# Substitutions in a minibinder against fibroblast growth factor

The target was fibroblast growth factor, with the sequence: MRRRLWLGLVWLLLAQEPDAPTALRRVRNYPHLEGDVRWRRLFSSTHFFLRVDPTGRVQGTRWRHSLESVVEIRSVRVGVVVIKAAYSGFYVAMNRRGRLYGSRVYTVDCRFQERIEENGYNTYAALRWRHHGQPMFLALDRRGAPRPGGRTQRHHLSTHFLPVLVS

The starting minibinder had the sequence: NEIIEALEEAIEYFKVHIKFFKKKLKEYYKKKKSGEEVDEEDGRLFREEYRYAKRMLKKAEKLLKKLKQ

Predicted complex (target, then binder):
Amino acid sequence: MRRRLWLGLVWLLLAQEPDAPTALRRVRNYPHLEGDVRWRRLFSSTHFFLRVDPTGRVQGTRWRHSLESVVEIRSVRVGVVVIKAAYSGFYVAMNRRGRLYGSRVYTVDCRFQERIEENGYNTYAALRWRHHGQPMFLALDRRGAPRPGGRTQRHHLSTHFLPVLVS
Amino acid sequence: NEIIEALEEAIEYFKVHIKFFKKKLKEYYKKKKSGEEVDEEDGRLFREEYRYAKRMLKKAEKLLKKLKQ
């Protein structure tokens, strides 16, 4: 309950600023060596920033400055990454059933195949788990909710993320 | 009252935000000055988040002062 009032006050404070034109600055991934780390926000084609809340729930937010949406992306080998919500310390994870969650422990559920698609966006497929032989993707639907991995497809907008900065 | 308490929580949030990215900026510039390879987009993120949180803290503290008068 206090979070709703707190968010309302943040909105009030933001309303005191003119709407500055905020261009999402696209940051293109180049080939990364094992152990490379970069800090980004992941912006979905459904227009939400990926976040992991303090309870470990994976969600989308429209708040472009949420501290909980800053992620550390680490390459564990070429094309394989781990995504950690930098402030909360949760790893983004997907289990065998395709449910997205935040994990405090680094496990096989935390590994994703990162691919740059032809449209320049990235997809993140669970490395370990598949659904009927098909990859399961990190996805936020049009309401900013996580989509179950068994209902994801590589070409669907819900699975496309742009690593961005907000200015 | 609830409004003042919520504003005080927001102030603490922005103080945490400032401290976190100030530390990241110090680490970033130390690496850069030593000649280590850095991702310059990380530096831009850290700097922009630091500046944003400082602005929001200033506004929140000003509002809190008005509400307590």

All structures and binding outcomes described here were computed predictions, and none was measured experimentally.

## Glu2→Met + Glu49→Tyr

In the starting binder, Glu2 in the first helix had no lasting target contact, while Glu49 in the second formed a salt bridge with target Arg41. Replacing both gave a variant predicted to bind much worse, with no reliable placement on the target. Loss of the salt bridge was the likelier cause, although the substitutions were not separated.

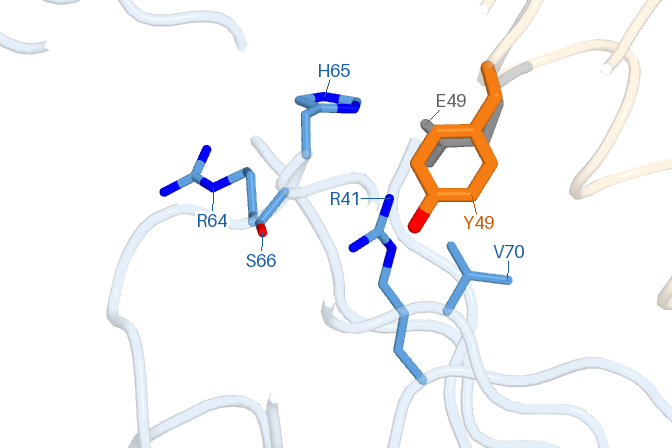
Glu49→Tyr overlaid on the earlier pose, with the old side chain gray, the new one orange and target residues, including Arg41 and His65, blue. Here and below, any dashes link polar atoms that lie close in one sampled model; the discussion ignores those that don't recur across predictions.

## Phe46→Asn

Binder Phe46, in the second helix, lay against target Trp39. With asparagine there, computed binding fell far below that of the starting design, and the pose became uncertain. A small polar amide probably could not replace the broad nonpolar surface that phenylalanine offered the tryptophan.

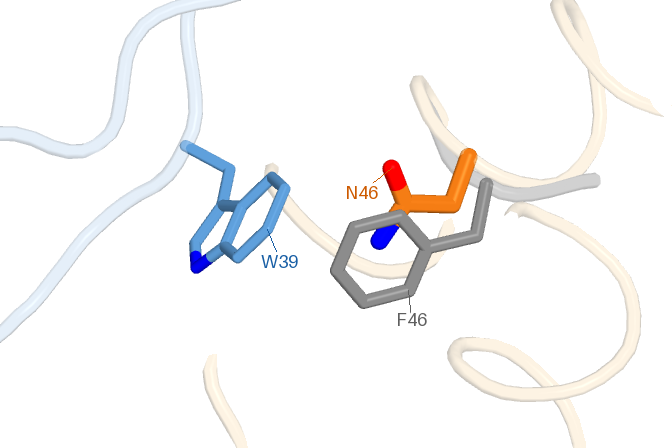
Phe46→Asn overlaid on the earlier pose beside target Trp39.

## Glu2→Leu + Glu48→Gln

This variant replaced binder Glu2, which lacked a steady partner, and Glu48, which rested on target Ser167. It was predicted to bind better and became the best design so far. Leu2 reached target Trp6, Gln48 stayed on Ser167, and binder Glu41 and Leu45 gained contact with target Arg40. Either the added hydrophobic contact or the removal of negative charge could have helped.

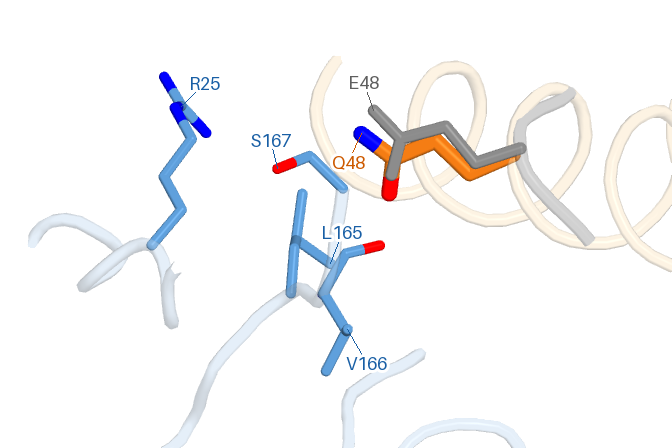
Glu48→Gln near target Arg25, Leu165, Val166 and Ser167.

## Glu5→Ala + Arg44→Leu

Binder Glu5 made no consistent target contact, whereas Arg44 touched target Leu165 and the similarly charged Arg25. Computed binding went down when both were replaced, and the pair was discarded. Leu44 kept the same neighbours, but binder Phe14 lost target Trp11 and binder Leu45 lost target Arg40. These losses may have outweighed any relief of charge repulsion.

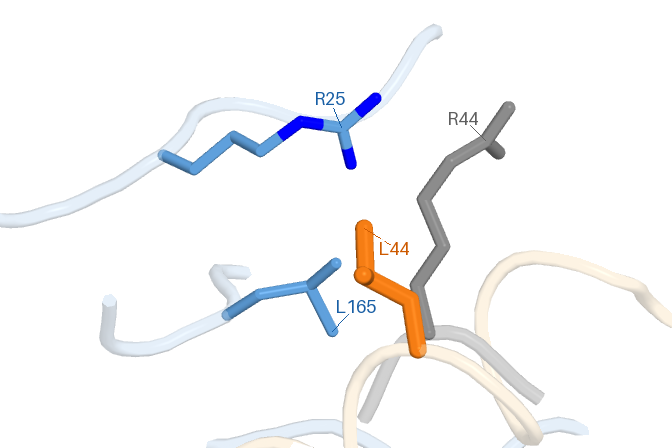
Arg44→Leu beside target Arg25 and Leu165.

## Leu45→Glu

Leu45, on the binder's second helix, nestled among target Trp39, Arg40, Val70 and Leu165. The glutamate variant was predicted to bind far worse than the best design so far and yielded no dependable complex. Despite the nearby arginine, this largely hydrophobic site probably could not repay the cost of stripping water from a carboxylate.

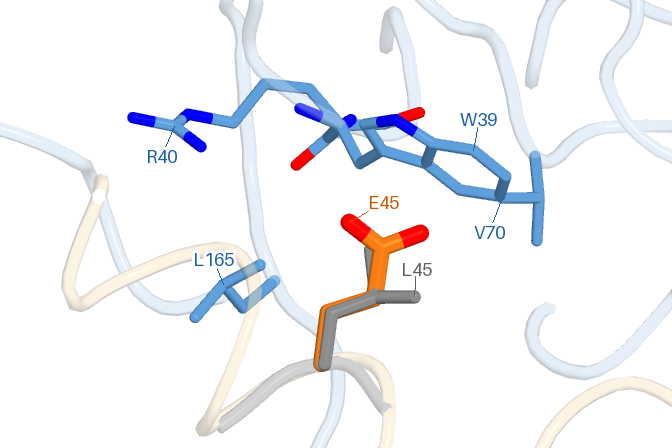
Leu45→Glu overlaid on the earlier pose among target Trp39, Arg40, Val70 and Leu165.

## Glu41→Ser + Glu49→Gln

Binder Glu41 formed a salt bridge with target Arg25 and touched Val27, Arg40 and Leu165, while binder Glu49 paired with target Arg41. Neutralizing both sent computed binding sharply down and left the binder's position unresolved. This arginine-rich surface seemed to need at least one of the two acids.

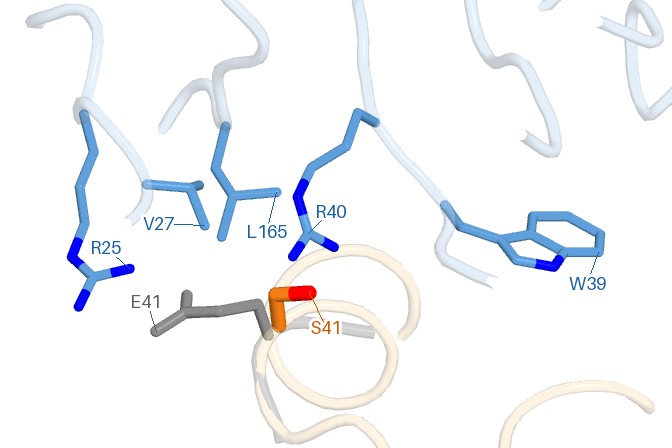
Glu41→Ser overlaid on the earlier pose near target Arg25, Val27, Arg40 and Leu165.

## Val16→Lys + Phe21→Leu

In the binder's first helix, Val16 touched target Tyr87, and Phe21 met target Trp39, Leu67 and Val70. The double variant was predicted to bind much worse, and its contacts could not be assigned reliably. A new charge beside the tyrosine, loss of the aromatic ring, or both might have disrupted this nonpolar patch.

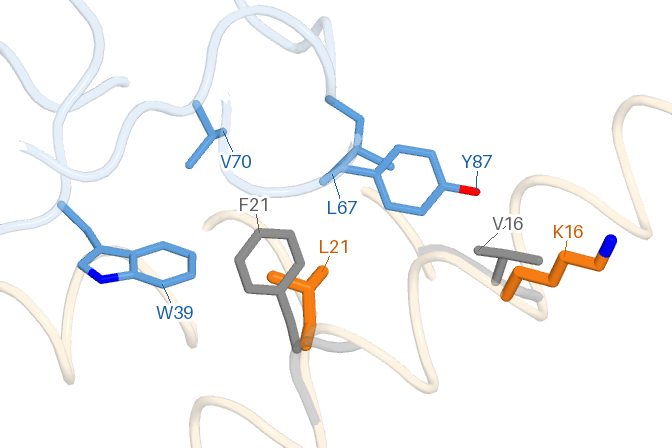
Val16→Lys + Phe21→Leu overlaid on the earlier pose with target Trp39, Leu67, Val70 and Tyr87.

## Gln48→Lys + Lys59→Arg

Binder Gln48 sat against target Ser167, and binder Lys59 only grazed target Leu14, Glu17 and Asp19. These substitutions lowered computed binding and were not kept. Lys48 retained Ser167 and Arg59 brushed Leu14. Binder Phe20 gained target Leu67, but binder Glu41 and Leu45 no longer packed against target Arg40. Added positive charge near the target's arginines was one possible cause.

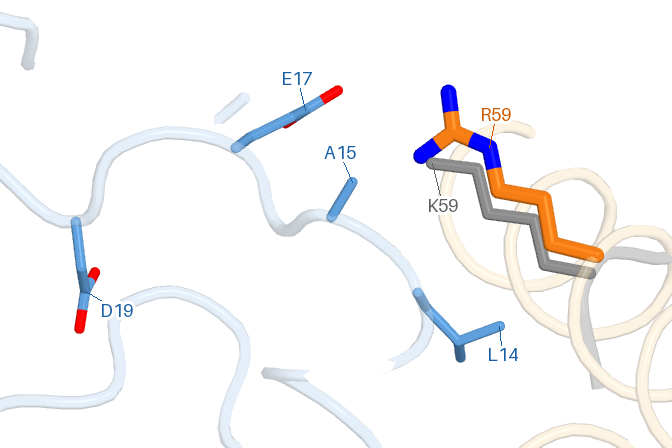
Lys59→Arg near target Leu14, Ala15, Glu17 and Asp19.

## Phe20→Leu + Glu41→Lys

Binder Phe20 contacted target Trp39, Ala86 and Tyr87, while binder Glu41 was paired with target Arg25. Computed binding dropped steeply on replacing both, and no trustworthy pose emerged. The charge reversal plausibly turned attraction into repulsion, although losing the ring at position 20 could also have been responsible.

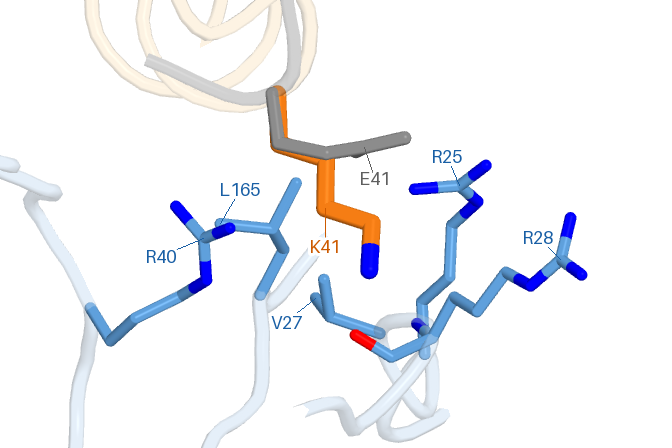
Glu41→Lys overlaid on the earlier pose near target Arg25, Val27, Arg28 and Arg40.

## Asp42→Asn

Asp42, early in the binder's second helix, lay against target Arg38 and Trp39, hydrogen-bonded to the Trp39 backbone and formed a salt bridge with target Arg40. The asparagine variant was predicted to bind much better and became the best design so far.

Asn42 kept the packing, hydrogen-bonded to the backbones of both target Val37 and Trp39, and replaced the Arg40 salt bridge with a hydrogen bond. A neutral side chain probably suited this target strand because it costs less to bury than a carboxylate and can donate hydrogen bonds as well as accept them.

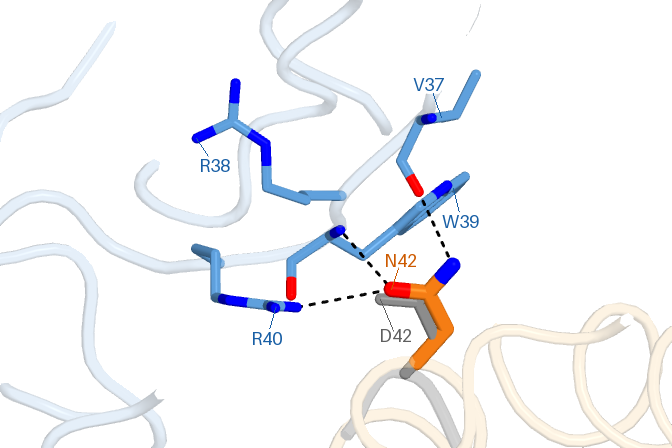
Asp42→Asn beside target Val37, Arg38, Trp39 and Arg40.

## His17→Met + Lys24→Gln

On the binder's first helix, His17 touched target Leu67 and Lys24 touched target Trp39. Computed binding went up with these substitutions, and both were carried into the best design so far. Each new residue kept its predecessor's partner. Binder Ala10 and Tyr13 gained target Trp6, and binder Phe20 gained Leu67, while packing was lost between Tyr13 and Leu67 and between binder Phe21 and target Val70. Flexible, nonpolar methionine may have matched the leucine better than histidine did, but its effect was not isolated.

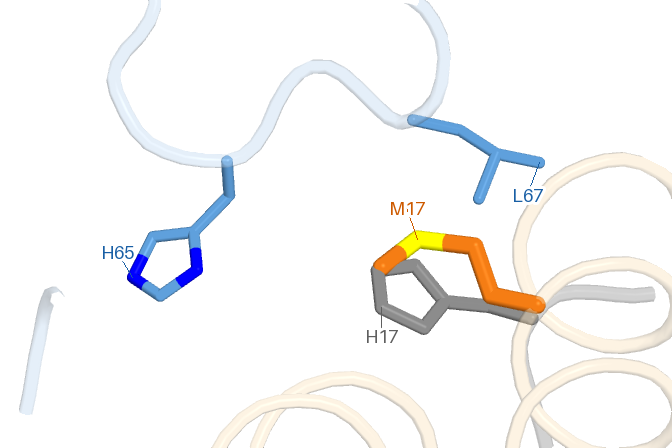
His17→Met beside target His65 and Leu67.

## Ala6→Val + Gln48→Asn

Binder Ala6 rested on target Trp6, and binder Gln48 on target Ser167. Substituting both left computed binding about level, so neither change was adopted. Val6 had no stable target contact, while Asn48 hydrogen-bonded to the backbone of target Val166. The loss and gain may have cancelled, or both may have mattered little.

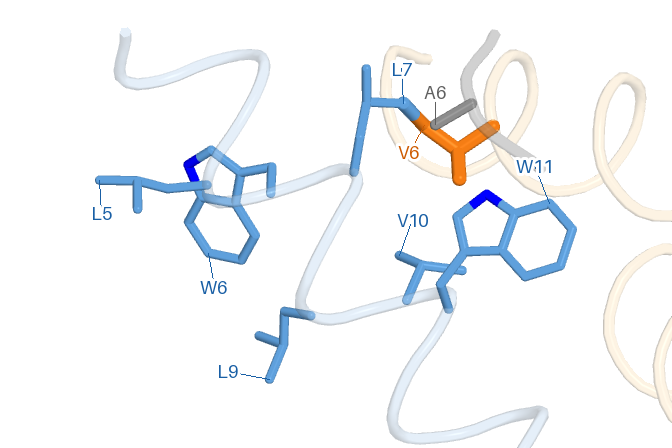
Ala6→Val near target Leu5, Trp6, Leu9 and Val10.

## Phe21→His

In the best design so far, binder Phe21 leaned on target Leu67. With histidine in its place, the variant was predicted to bind far worse and could not be positioned with confidence. Because histidine is also aromatic but smaller and more polar, the site appeared to require more than a ring alone, probably hydrophobic bulk.

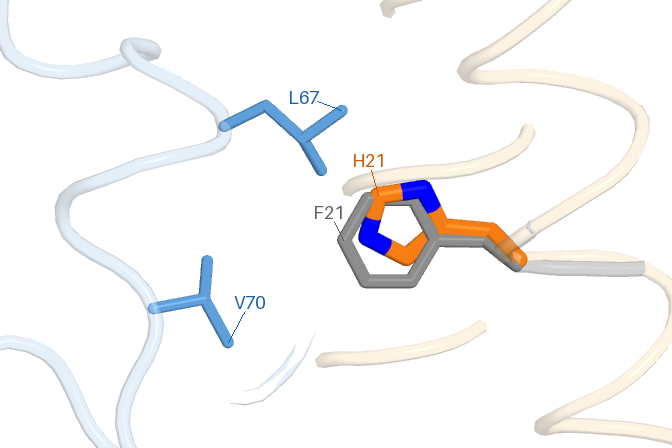
Phe21→His overlaid on the earlier pose beside target Leu67 and Val70.

## Ala6→Pro

Proline replaced binder Ala6, the neighbour of target Trp6. Predicted binding was essentially unchanged, and alanine was retained. Pro6 still met the tryptophan. Proline often disrupts helices, but its location near the start of this one may have limited the cost.

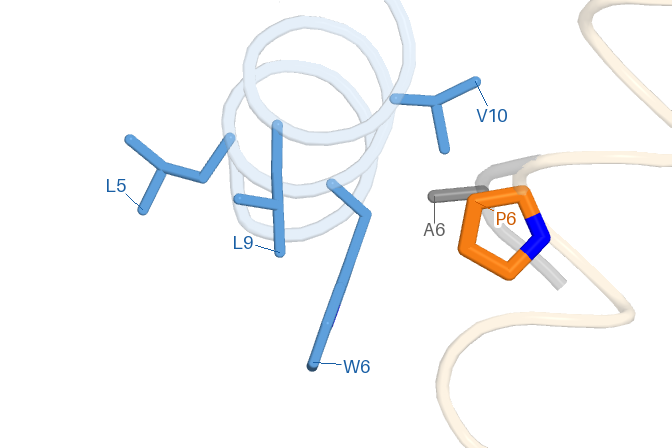
Ala6→Pro near target Leu5, Trp6, Leu9 and Val10.

## Val16→Ala

This substitution shortened binder Val16, which lay against target Tyr87. The variant was predicted to bind about as well and was not carried forward. Ala16 only skimmed Tyr87. Binder Ala10 and Tyr13 lost target Trp6, and binder Phe20 lost target Leu67. Meanwhile, binder Ile3 reached Trp6, and target Arg3 gained a salt bridge with binder Glu5 and contact with binder Glu9. Either these gains compensated or the valine contributed little.

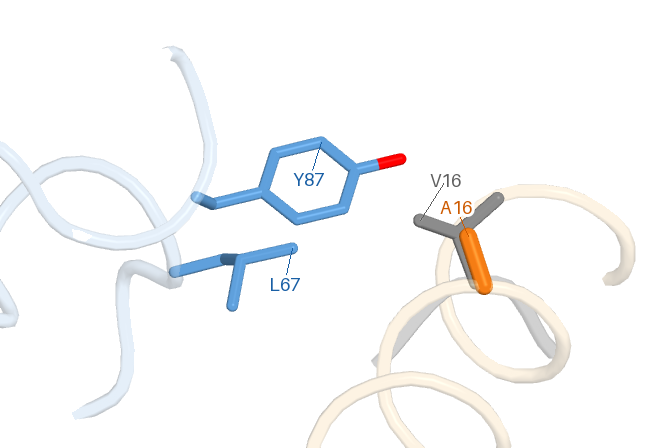
Val16→Ala beside target Leu67 and Tyr87.

## Asn42→Ser

Binder Asn42 hydrogen-bonded to target Arg40 and to the backbones of target Val37 and Trp39. Computed binding hardly moved with serine, and asparagine stayed. Ser42 kept only the packing and backbone bond with Trp39. Binder Asp39 gained target Arg38, while binder Ala10 and Tyr13 lost target Trp6. The result suggested that the earlier gain at position 42 owed more to removing the charge than to the Val37 bond.

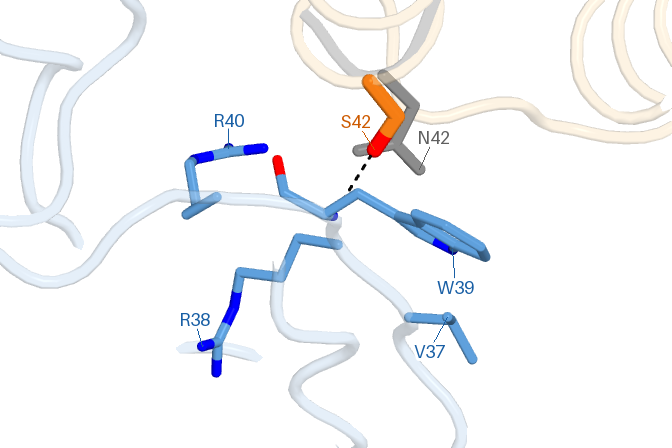
Asn42→Ser beside target Val37, Arg38, Trp39 and Arg40.

## Tyr13→Asn + Phe46→Met

Binder Tyr13 touched target Trp6 and Trp63 and hydrogen-bonded to the backbone of target Leu67, while binder Phe46 met target Trp39. Replacing both drove computed binding far down, leaving no credible pose. Lost aromatic packing against the tryptophans was a likely reason, although each substitution's share remained unknown.

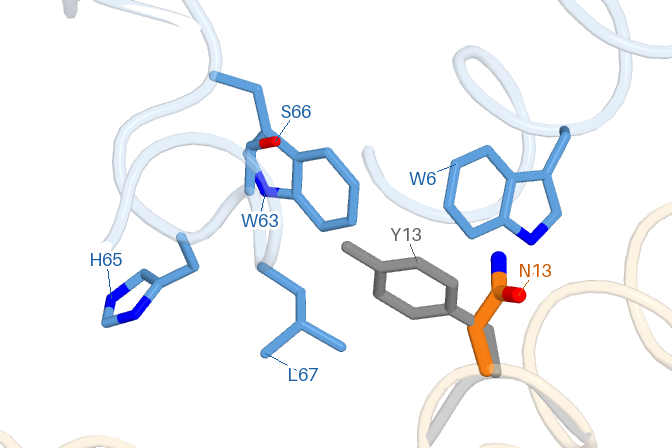
Tyr13→Asn overlaid on the earlier pose near target Trp6, Trp63 and Leu67.

## Phe20→Trp + Phe21→Ile

Binder Phe20 fitted among target Trp39, Leu67, Ala86 and Tyr87, and binder Phe21 also touched Leu67. This variant was predicted to bind much worse, and its arrangement on the target was uncertain. Both replacements were hydrophobic, so shape probably mattered: tryptophan may have crowded its site, or branched isoleucine may have fitted poorly where a flat ring had been.

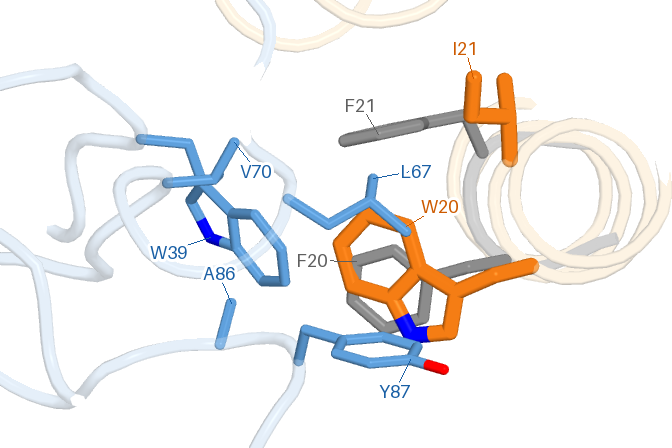
Phe20→Trp + Phe21→Ile overlaid on the earlier pose among target Trp39, Leu67, Val70, Ala86 and Tyr87.

## Glu2→Leu + His17→Met + Lys24→Gln + Asp42→Asn + Glu48→Gln

The best design overall carried these five substitutions, had a confidently modelled interface and was predicted to bind much better than the starting design. Its sequence was: NLIIEALEEAIEYFKVMIKFFKKQLKEYYKKKKSGEEVDEENGRLFRQEYRYAKRMLKKAEKLLKKLKQ

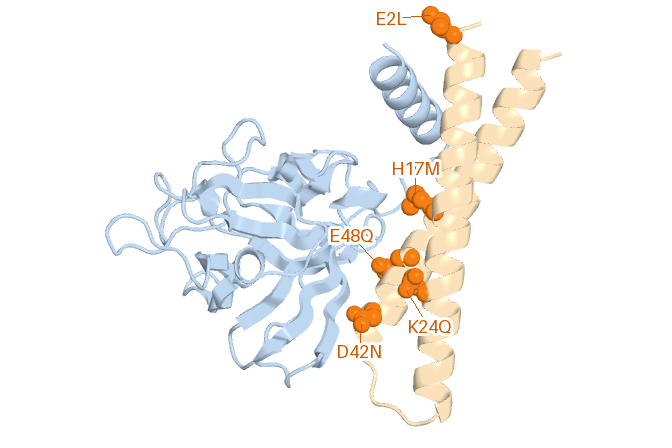
The whole final complex, with the target pale blue, the binder pale orange and side chains that differ from the start as orange spheres.

The predictions favored a hydrophobic binder face over target Trp39, Leu67 and their neighbours. Single substitutions supported phenylalanine at binder positions 21 and 46 and leucine at 45, while paired ones pointed less directly to Tyr13 and Phe20. At binder position 42, they favored a small, neutral hydrogen-bonding residue, asparagine or serine, against the backbone of target Trp39.

Around this core, the predictions favored keeping binder Glu41 and Glu49 opposite target Arg25 and Arg41, along with binder Leu2, Met17, Gln24 and Gln48, although all this evidence came from paired substitutions. Binder position 6 tolerated valine or proline, and position 16 tolerated alanine. The changes to avoid were polar residues in the hydrophobic core, reshaping of its aromatic side chains, a negative charge at position 42, and removal or reversal of the charges at positions 41 and 49.